Side-chain preferences of a nanobody modelled against a plasmid-related protein

The target was a plasmid-related protein from Pseudomonadota, or possibly one domain of it, with the sequence: MTTEEQLLERYGPLLSLTDLSELLKRSPDGLRISLQSQSEFAVKWNAAKRKVGRRVYFRATDVAGLIDEA

The starting binder was a nanobody (VHH) of 122 residues: QVQLVESGGGMVQPGGSLRLSCAASGFTFSDYLMSWVRRAPGKGPEWVSTILNGSDDTYYADSVKGRFTISRDNAKNTLYLQMNSLKPEDTALYYCARANEESAAYRKYKYWGQGTQVTVSS

Here is the predicted structure of the unmutated complex.
Amino acid sequence: MTTEEQLLERYGPLLSLTDLSELLKRSPDGLRISLQSQSEFAVKWNAAKRKVGRRVYFRATDVAGLIDEA
Amino acid sequence: QVQLVESGGGMVQPGGSLRLSCAASGFTFSDYLMSWVRRAPGKGPEWVSTILNGSDDTYYADSVKGRFTISRDNAKNTLYLQMNSLKPEDTALYYCARANEESAAYRKYKYWGQGTQVTVSS
Repeated sequence: MTTEEQLLERYGPLLSLTDLSELLKRSPDGLRISLQSQSEFAVKWNAAKRKVGRRVYFRATDVAGLIDEA
Repeated sequence: QVQLVESGGGMVQPGGSLRLSCAASGFTFSDYLMSWVRRAPGKGPEWVSTILNGSDDTYYADSVKGRFTISRDNAKNTLYLQMNSLKPEDTALYYCARANEESAAYRKYKYWGQGTQVTVSS
């Protein structure tokens, strides 16, 4: 199974910050701080972001691509 | 107090069409992404489709792409699923579901309707 197929099976099309922290094995607060930086990590991962009201999600398709690039 | 009520299921022959509706109440509908999830007999939940709060942000499982269309009317607090070219494999109990505060993973959703049965048989 591809990375994208695995993420869609486990999460569906979107991951919350909490879902992403679980996937990347990082604390939610640590990940939030990293995403607020100007690092290459933050630039790439914020491009996967989608907002719904006050809530932030990450597209599973984009997350899969970022994991495979690493 | 969150309520989700599905309707529009029924029996249809292969190749037929149905339109499902989900009436939502007890929360600010336009603030949440919404999903359709189905359960075939003897199987676990299968994610079908998700829509963000804008009508252009839609996602579909590969098994339904090109046949199903998810939509929402935020003024009427209603989620829809137009199902065309139905196959026997689409037979399932279809649930309207709202994402959680802490997780978007459909397997963890806490807010579901009672489901509406779709049966596709010749």

The site combined helical residues of the target (E9, Y11, D19), a loop running from G12 to S16, and strands bearing R50, V52, R55 and Y57. It thus offered nonpolar surface alongside both acidic and basic groups. Numbering was sequential along each chain and followed no antibody scheme. All structures and binding changes came from computational assessment of predicted interfaces, and none was measured. Each trial applied one or more swaps to the template, meaning the best design up to that point.

1. With A99D/E101D/S103P/Y106F in CDR3, the binder was predicted to bind far less strongly. In the template, S103 hydrogen-bonded to target D19 and Y106 to the backbone of target E9. Proline and phenylalanine lack the hydroxyls for these bonds, but the variant could not be placed reliably, and no single swap could be blamed.

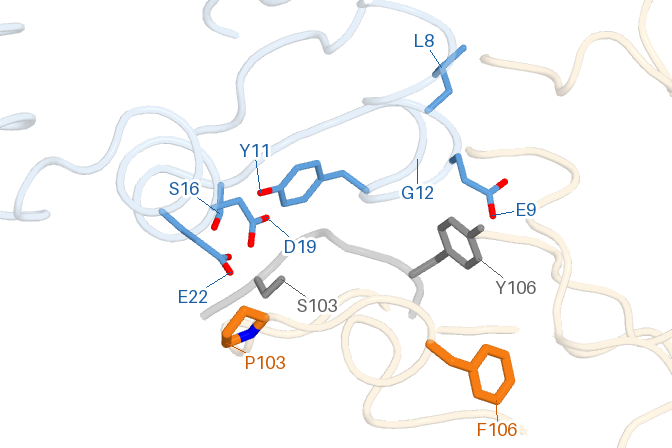
Y106F and S103P, laid onto the template pose near target E9, Y11 and D19, with old side chains gray, new ones orange and target residues blue. Here and below, any dashes link polar atoms that lie close in one sampled model; a bond that most other predictions lack is treated as absent in the text.

2. A105I in CDR3 was expected to impair binding greatly. Isoleucine kept alanine's contact with target Y11 and also reached D19, but the binder lost hydrogen bonds from D31 to target R55 and from Y106 to target E9, along with the packing of A104 against target L15. The extra bulk may have kept the loop from seating closely.

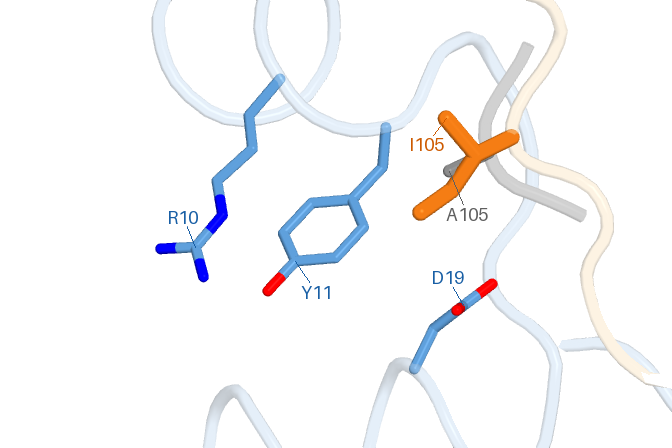
A105I beside target R10, Y11 and D19.

3. The computed effect of N100R/E102S/S103R in CDR3 was to weaken binding sharply. The template's E102 backbone had hydrogen-bonded to target S16, and its S103 to target D19. Although arginine complements aspartate in charge, it may have been too long for position 103; no dependable structure emerged to test this.

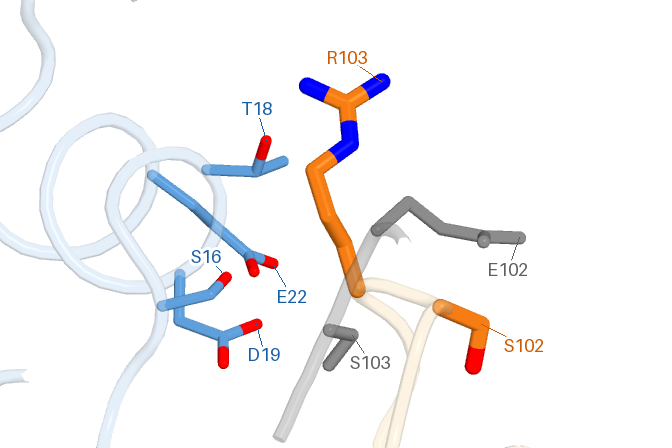
E102S and S103R, laid onto the template pose near target S16, D19 and E22.

4. Given S103T in CDR3, the binder was predicted to bind more strongly. Threonine preserved the hydrogen bond to target D19, while binder Y59 lost contact with target L14. The contacts did not explain the gain, though threonine's branched side chain may have steadied the loop. This variant became the template.

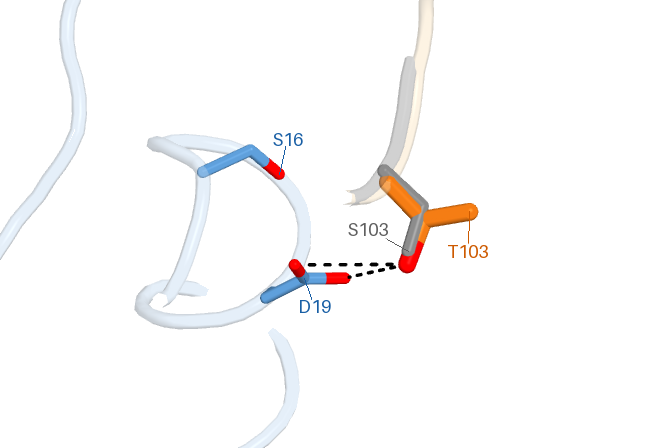
S103T beside target S16 and D19.

5. L33V/A104Q/R107E severely impaired modelled binding, leaving no trustworthy pose. Binder L33 in CDR1 had rested on target Y57, and A104 in CDR3 against target L14, L15 and Y57. Binder R107 had formed a salt bridge with target E9, which glutamate would tend to repel. Altered packing and charge reversal could both have contributed.

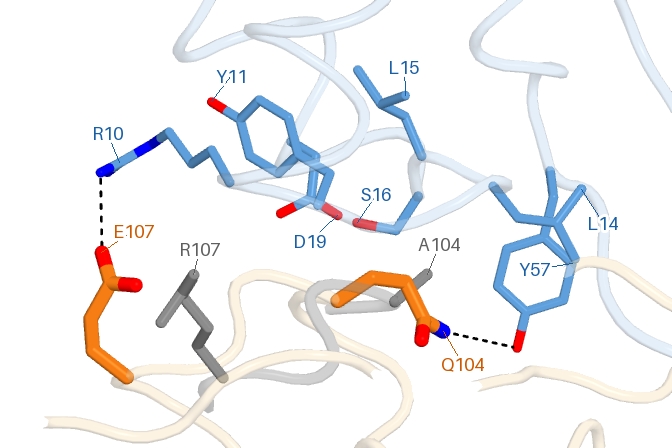
A104Q and R107E with target R10, L14, L15 and Y57.

6. The predicted effect of R107G in CDR3 was to weaken binding. Arginine had engaged target E9 through both a salt bridge and a hydrogen bond to its backbone, whereas glycine made no lasting contact. As a lone swap, this suggested that the arginine helped to anchor the loop.

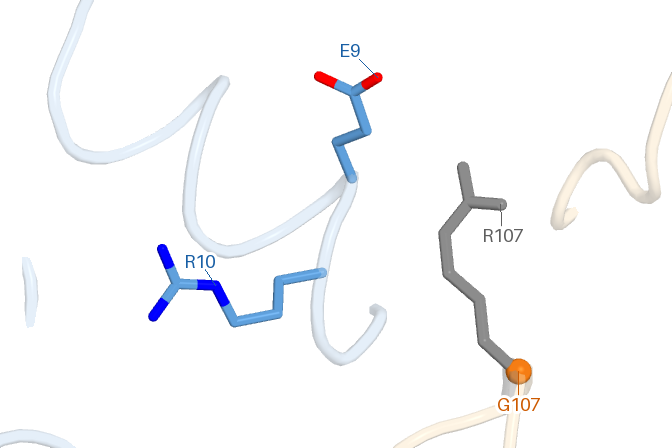
R107G beside target E9 and R10.

7. With N53D in CDR2, the binder was expected to bind about as strongly as before. Aspartate lay against target V52 just as the similarly shaped asparagine had. The salt bridge from binder K108 to target E22 disappeared without evident net cost. The template was left unchanged.

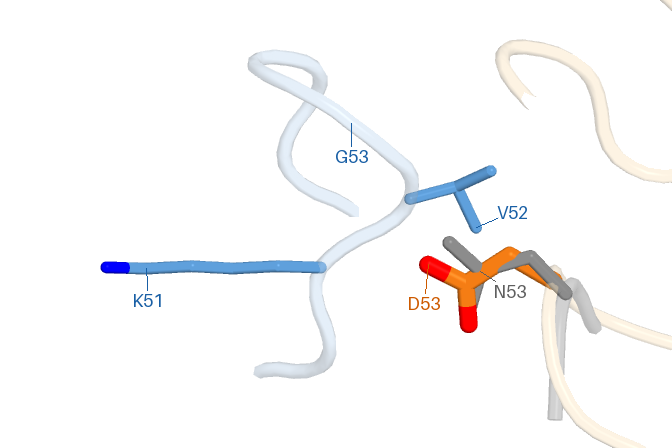
N53D beside target K51, V52 and G53.

8. A105S in CDR3 was computed to impair binding. Serine retained the packing against target Y11 and even added a hydrogen bond to the backbone of target R10. That bond may not have repaid the cost of removing water from the hydroxyl. Together with A105I, the result pointed to a position suited to a small, nonpolar residue.

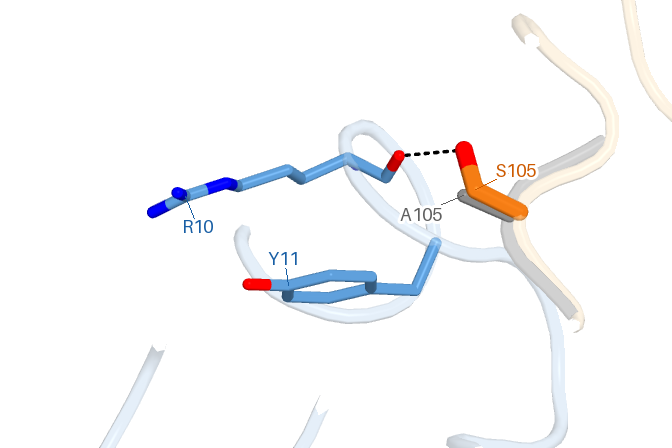
A105S beside target R10 and Y11.

9. What D31T/D57E/Y59R/R107E did to predicted binding was weaken it greatly. These swaps spanned all three CDRs and left the binder's placement uncertain. They removed the Y59 ring that had covered target P13 and again reversed the charge facing target E9, either of which might have been costly.

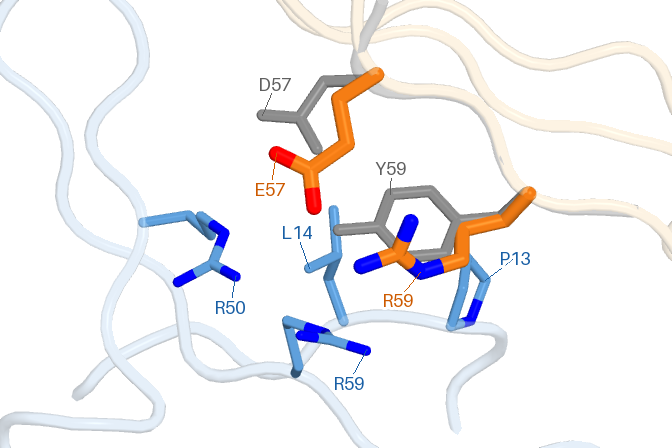
Y59R and D57E, laid onto the template pose near target P13, R50 and R59.

10. Carrying D57S/A99G/A104P/Y106L, the binder was modelled as binding far less strongly, with no credible pose. The backbone of binder A104 had hydrogen-bonded to target D19, and proline has no amide hydrogen to donate. The aromatic ring lying against target Y11 and G12 was also removed, so the cause remained unresolved.

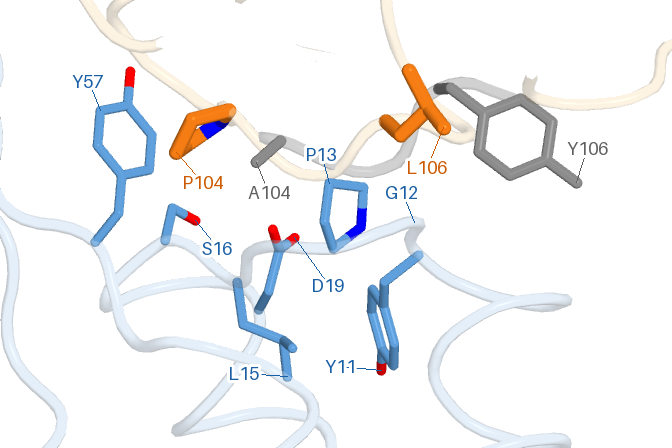
A104P and Y106L, laid onto the template pose near target Y11, G12, D19 and Y57.

11. N53D/A99P/E101D was predicted to improve binding. Binder residue 53 still met target V52, residue 99 still grazed target Y57, and the shorter acid at 101 kept its salt bridge with target R55. Contacts from binder L52 to target L14 and from K108 to target E22 lapsed. Since N53D alone had been neutral, the CDR3 swaps may have helped by restricting flexibility, although the contacts showed no cause. All three entered the template.

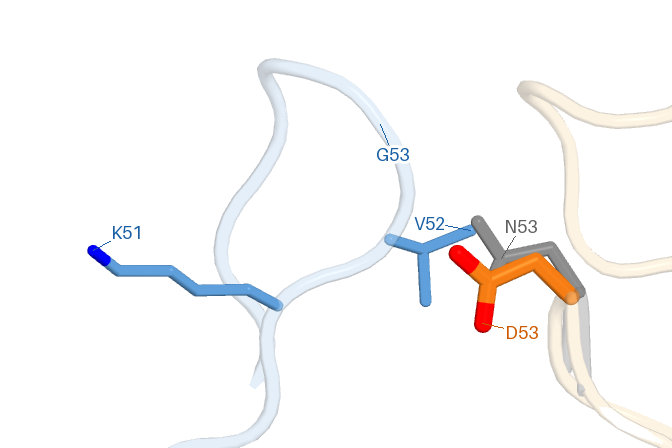
N53D with target K51, V52 and G53.

12. The modelled effect of Y32W/L33W/A104E was to weaken binding substantially. In CDR1, W33 made broader contact, with target L14, V52 and Y57, but W32 lacked tyrosine's hydrogen bond to target R55. In CDR3, E104 gave up all of alanine's contacts and merely brushed target T18. The binder shifted, gaining salt bridges to target R50 while losing the links from D101 to target R55 and from E102 to target S16. Added bulk, or an acid placed near target D19, could have displaced it.

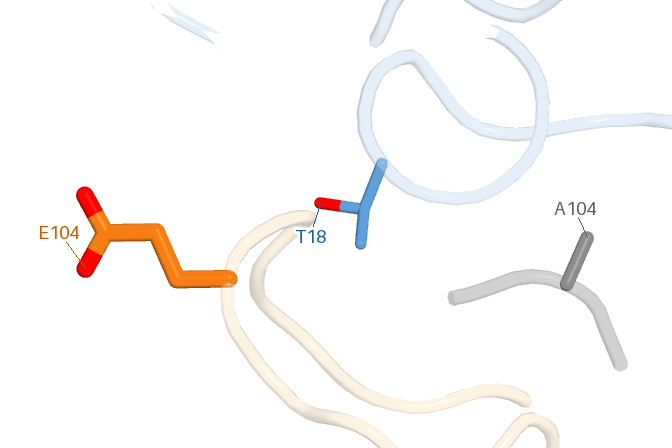
A104E near target T18, with the old binder laid onto the new pose.

13. With Y32T/S55N/Y106W/K110A, the binder was expected to bind more strongly. In CDR1, T32 lost tyrosine's hydrogen bond to target R55, but neighbouring D31 picked up a backbone hydrogen bond to that arginine and contact with target G53, perhaps because the smaller residue allowed a closer approach. Binder L52 regained target L14. W106 kept only the backbone pairing with target Y11, and binder positions 55 and 110 had no stable contact before or after. Credit could not be apportioned, and all four swaps were carried forward.

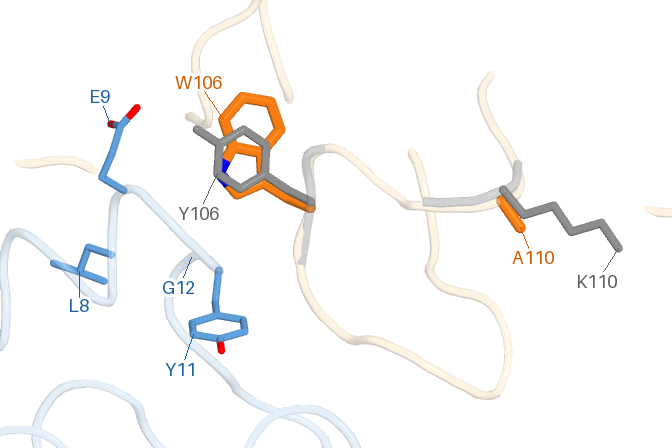
Y106W and K110A with target L8, E9, Y11 and G12.

14. Y59R in CDR2 impaired computed binding. Tyrosine had spread across target P13, L14 and R59, whereas arginine retained only P13. A flat ring presumably suited this patch better than a flexible, positive side chain near the target's own arginine.

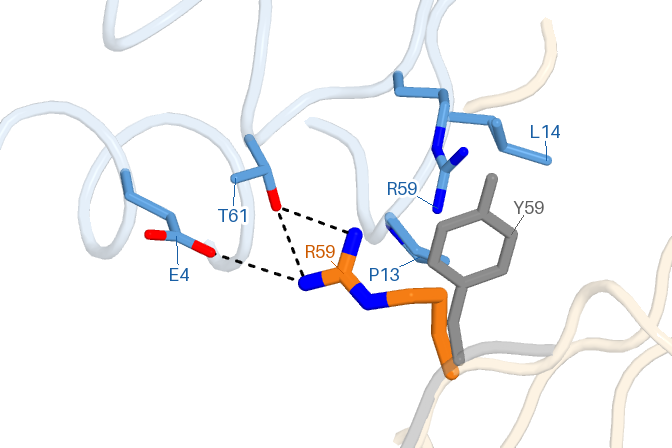
Y59R beside target P13, L14 and R59.

15. The expected effect of T103S/R107W/K108Y in CDR3 was a large weakening of binding. Tryptophan leaned on target R10 but lost both of arginine's bonds to target E9. Serine still reached target D19, and binder position 108 remained disengaged. Trials 4 and 6 suggested that the changes at 103 and 107 both contributed.

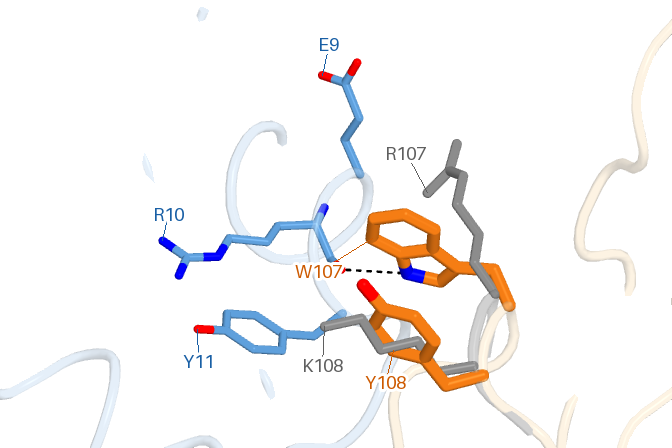
R107W and K108Y with target E9, R10 and Y11.

16. Given E102D in CDR3, the binder was predicted to bind about as strongly as the template, which was retained. Its backbone kept the hydrogen bond to target S16 and added one to target T18, while binder A104 lost contact with target L14. Side-chain length probably mattered little because this residue bonded through its main chain.

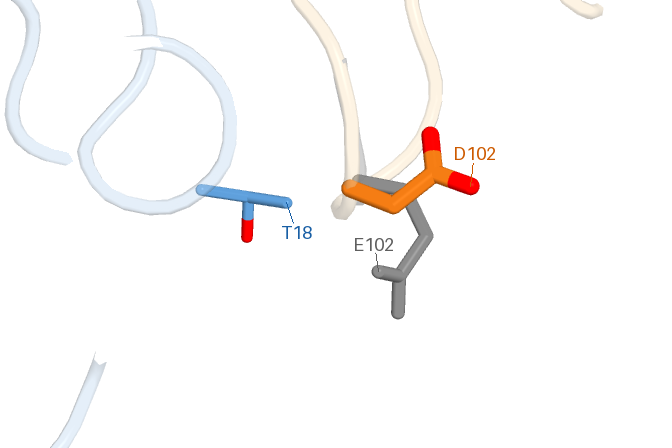
E102D beside target T18.

17. T32N/L33K/A104L was computed to impair binding severely, and no reliable complex resulted. Binder T32 had been peripheral, but L33 and A104 had both pressed against target Y57. Lysine would bring charge into that nonpolar contact, and leucine might crowd the space that alanine had occupied.

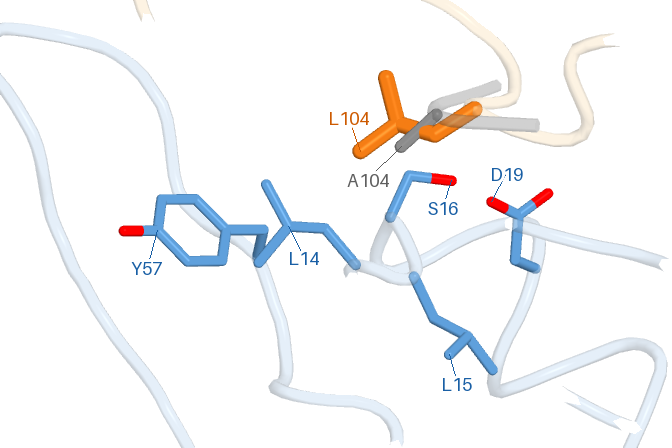
A104L among target L14, L15, D19 and Y57.

18. What D57L/Y59H/W106S did to modelled binding was weaken it greatly. In CDR2, leucine could not replace the salt bridge that D57 by then made with target R50, and histidine offered a smaller ring to target P13 and L14. In CDR3, serine might have supported the backbone pairing with target Y11 less well. Without a dependable pose, these explanations remained conjecture.

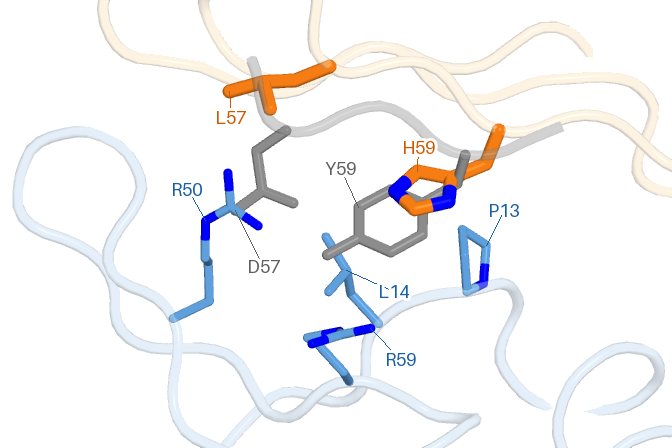
Y59H and D57L with target P13, L14, R50 and R59.

19. With D53P/T103S/A104V/W106S, the binder was predicted to bind far less strongly and could not be positioned with confidence. Proline may have distorted CDR2 beside target V52. In CDR3, the swaps undid the favorable threonine, added branching against target L14, L15 and Y57, and removed the tryptophan; their effects could not be separated.

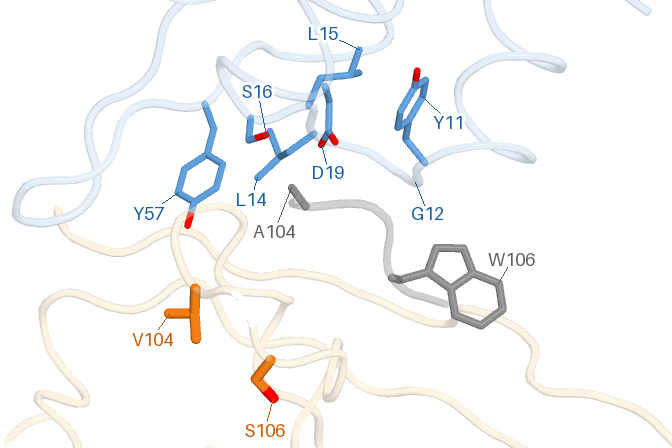
A104V and W106S, laid onto the template pose near target Y11, L14, L15 and Y57.

The best design was the template established in trial 13, which differed from the start by Y32T/N53D/S55N/A99P/E101D/S103T/Y106W/K110A. It had a confidently modelled interface and was predicted to bind far more strongly than the starting nanobody. Its sequence was: QVQLVESGGGMVQPGGSLRLSCAASGFTFSDTLMSWVRRAPGKGPEWVSTILDGNDDTYYADSVKGRFTISRDNAKNTLYLQMNSLKPEDTALYYCARPNDETAAWRKYAYWGQGTQVTVSS

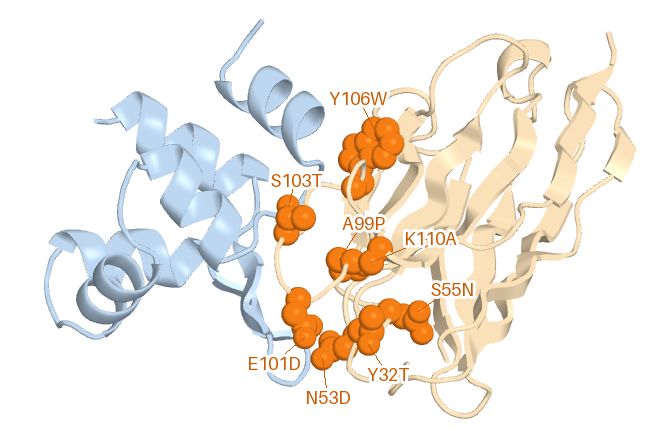
The final complex, with the target pale blue, the binder pale orange and the side chains that differ from the start as orange spheres.

Overall, the predictions favored a closely fitted CDR3. The clearest preferences, each supported by single swaps, were threonine at 103 bonding to target D19, alanine at 105 against target Y11, and arginine at 107 paired with target E9. Alanine at 104 also appeared important, although it was only ever replaced alongside other residues. Binder positions 102 and 106 supplied backbone hydrogen bonds, with either acid accepted at 102 and tyrosine or tryptophan at 106, while an acid at 101 met target R54 and R55.

Outside CDR3, the predictions favored tyrosine over arginine at binder position 59, where it joined W47 and T50 around target P13. The best design also kept leucines at 33 and 52 against the target's nonpolar strand and loop surface, and aspartate at 57 opposite target R50, though none of these was tested alone. The predictions argued against bulk or polarity at 105, loss of the arginine at 107, and combinations that placed a larger residue or proline at 104.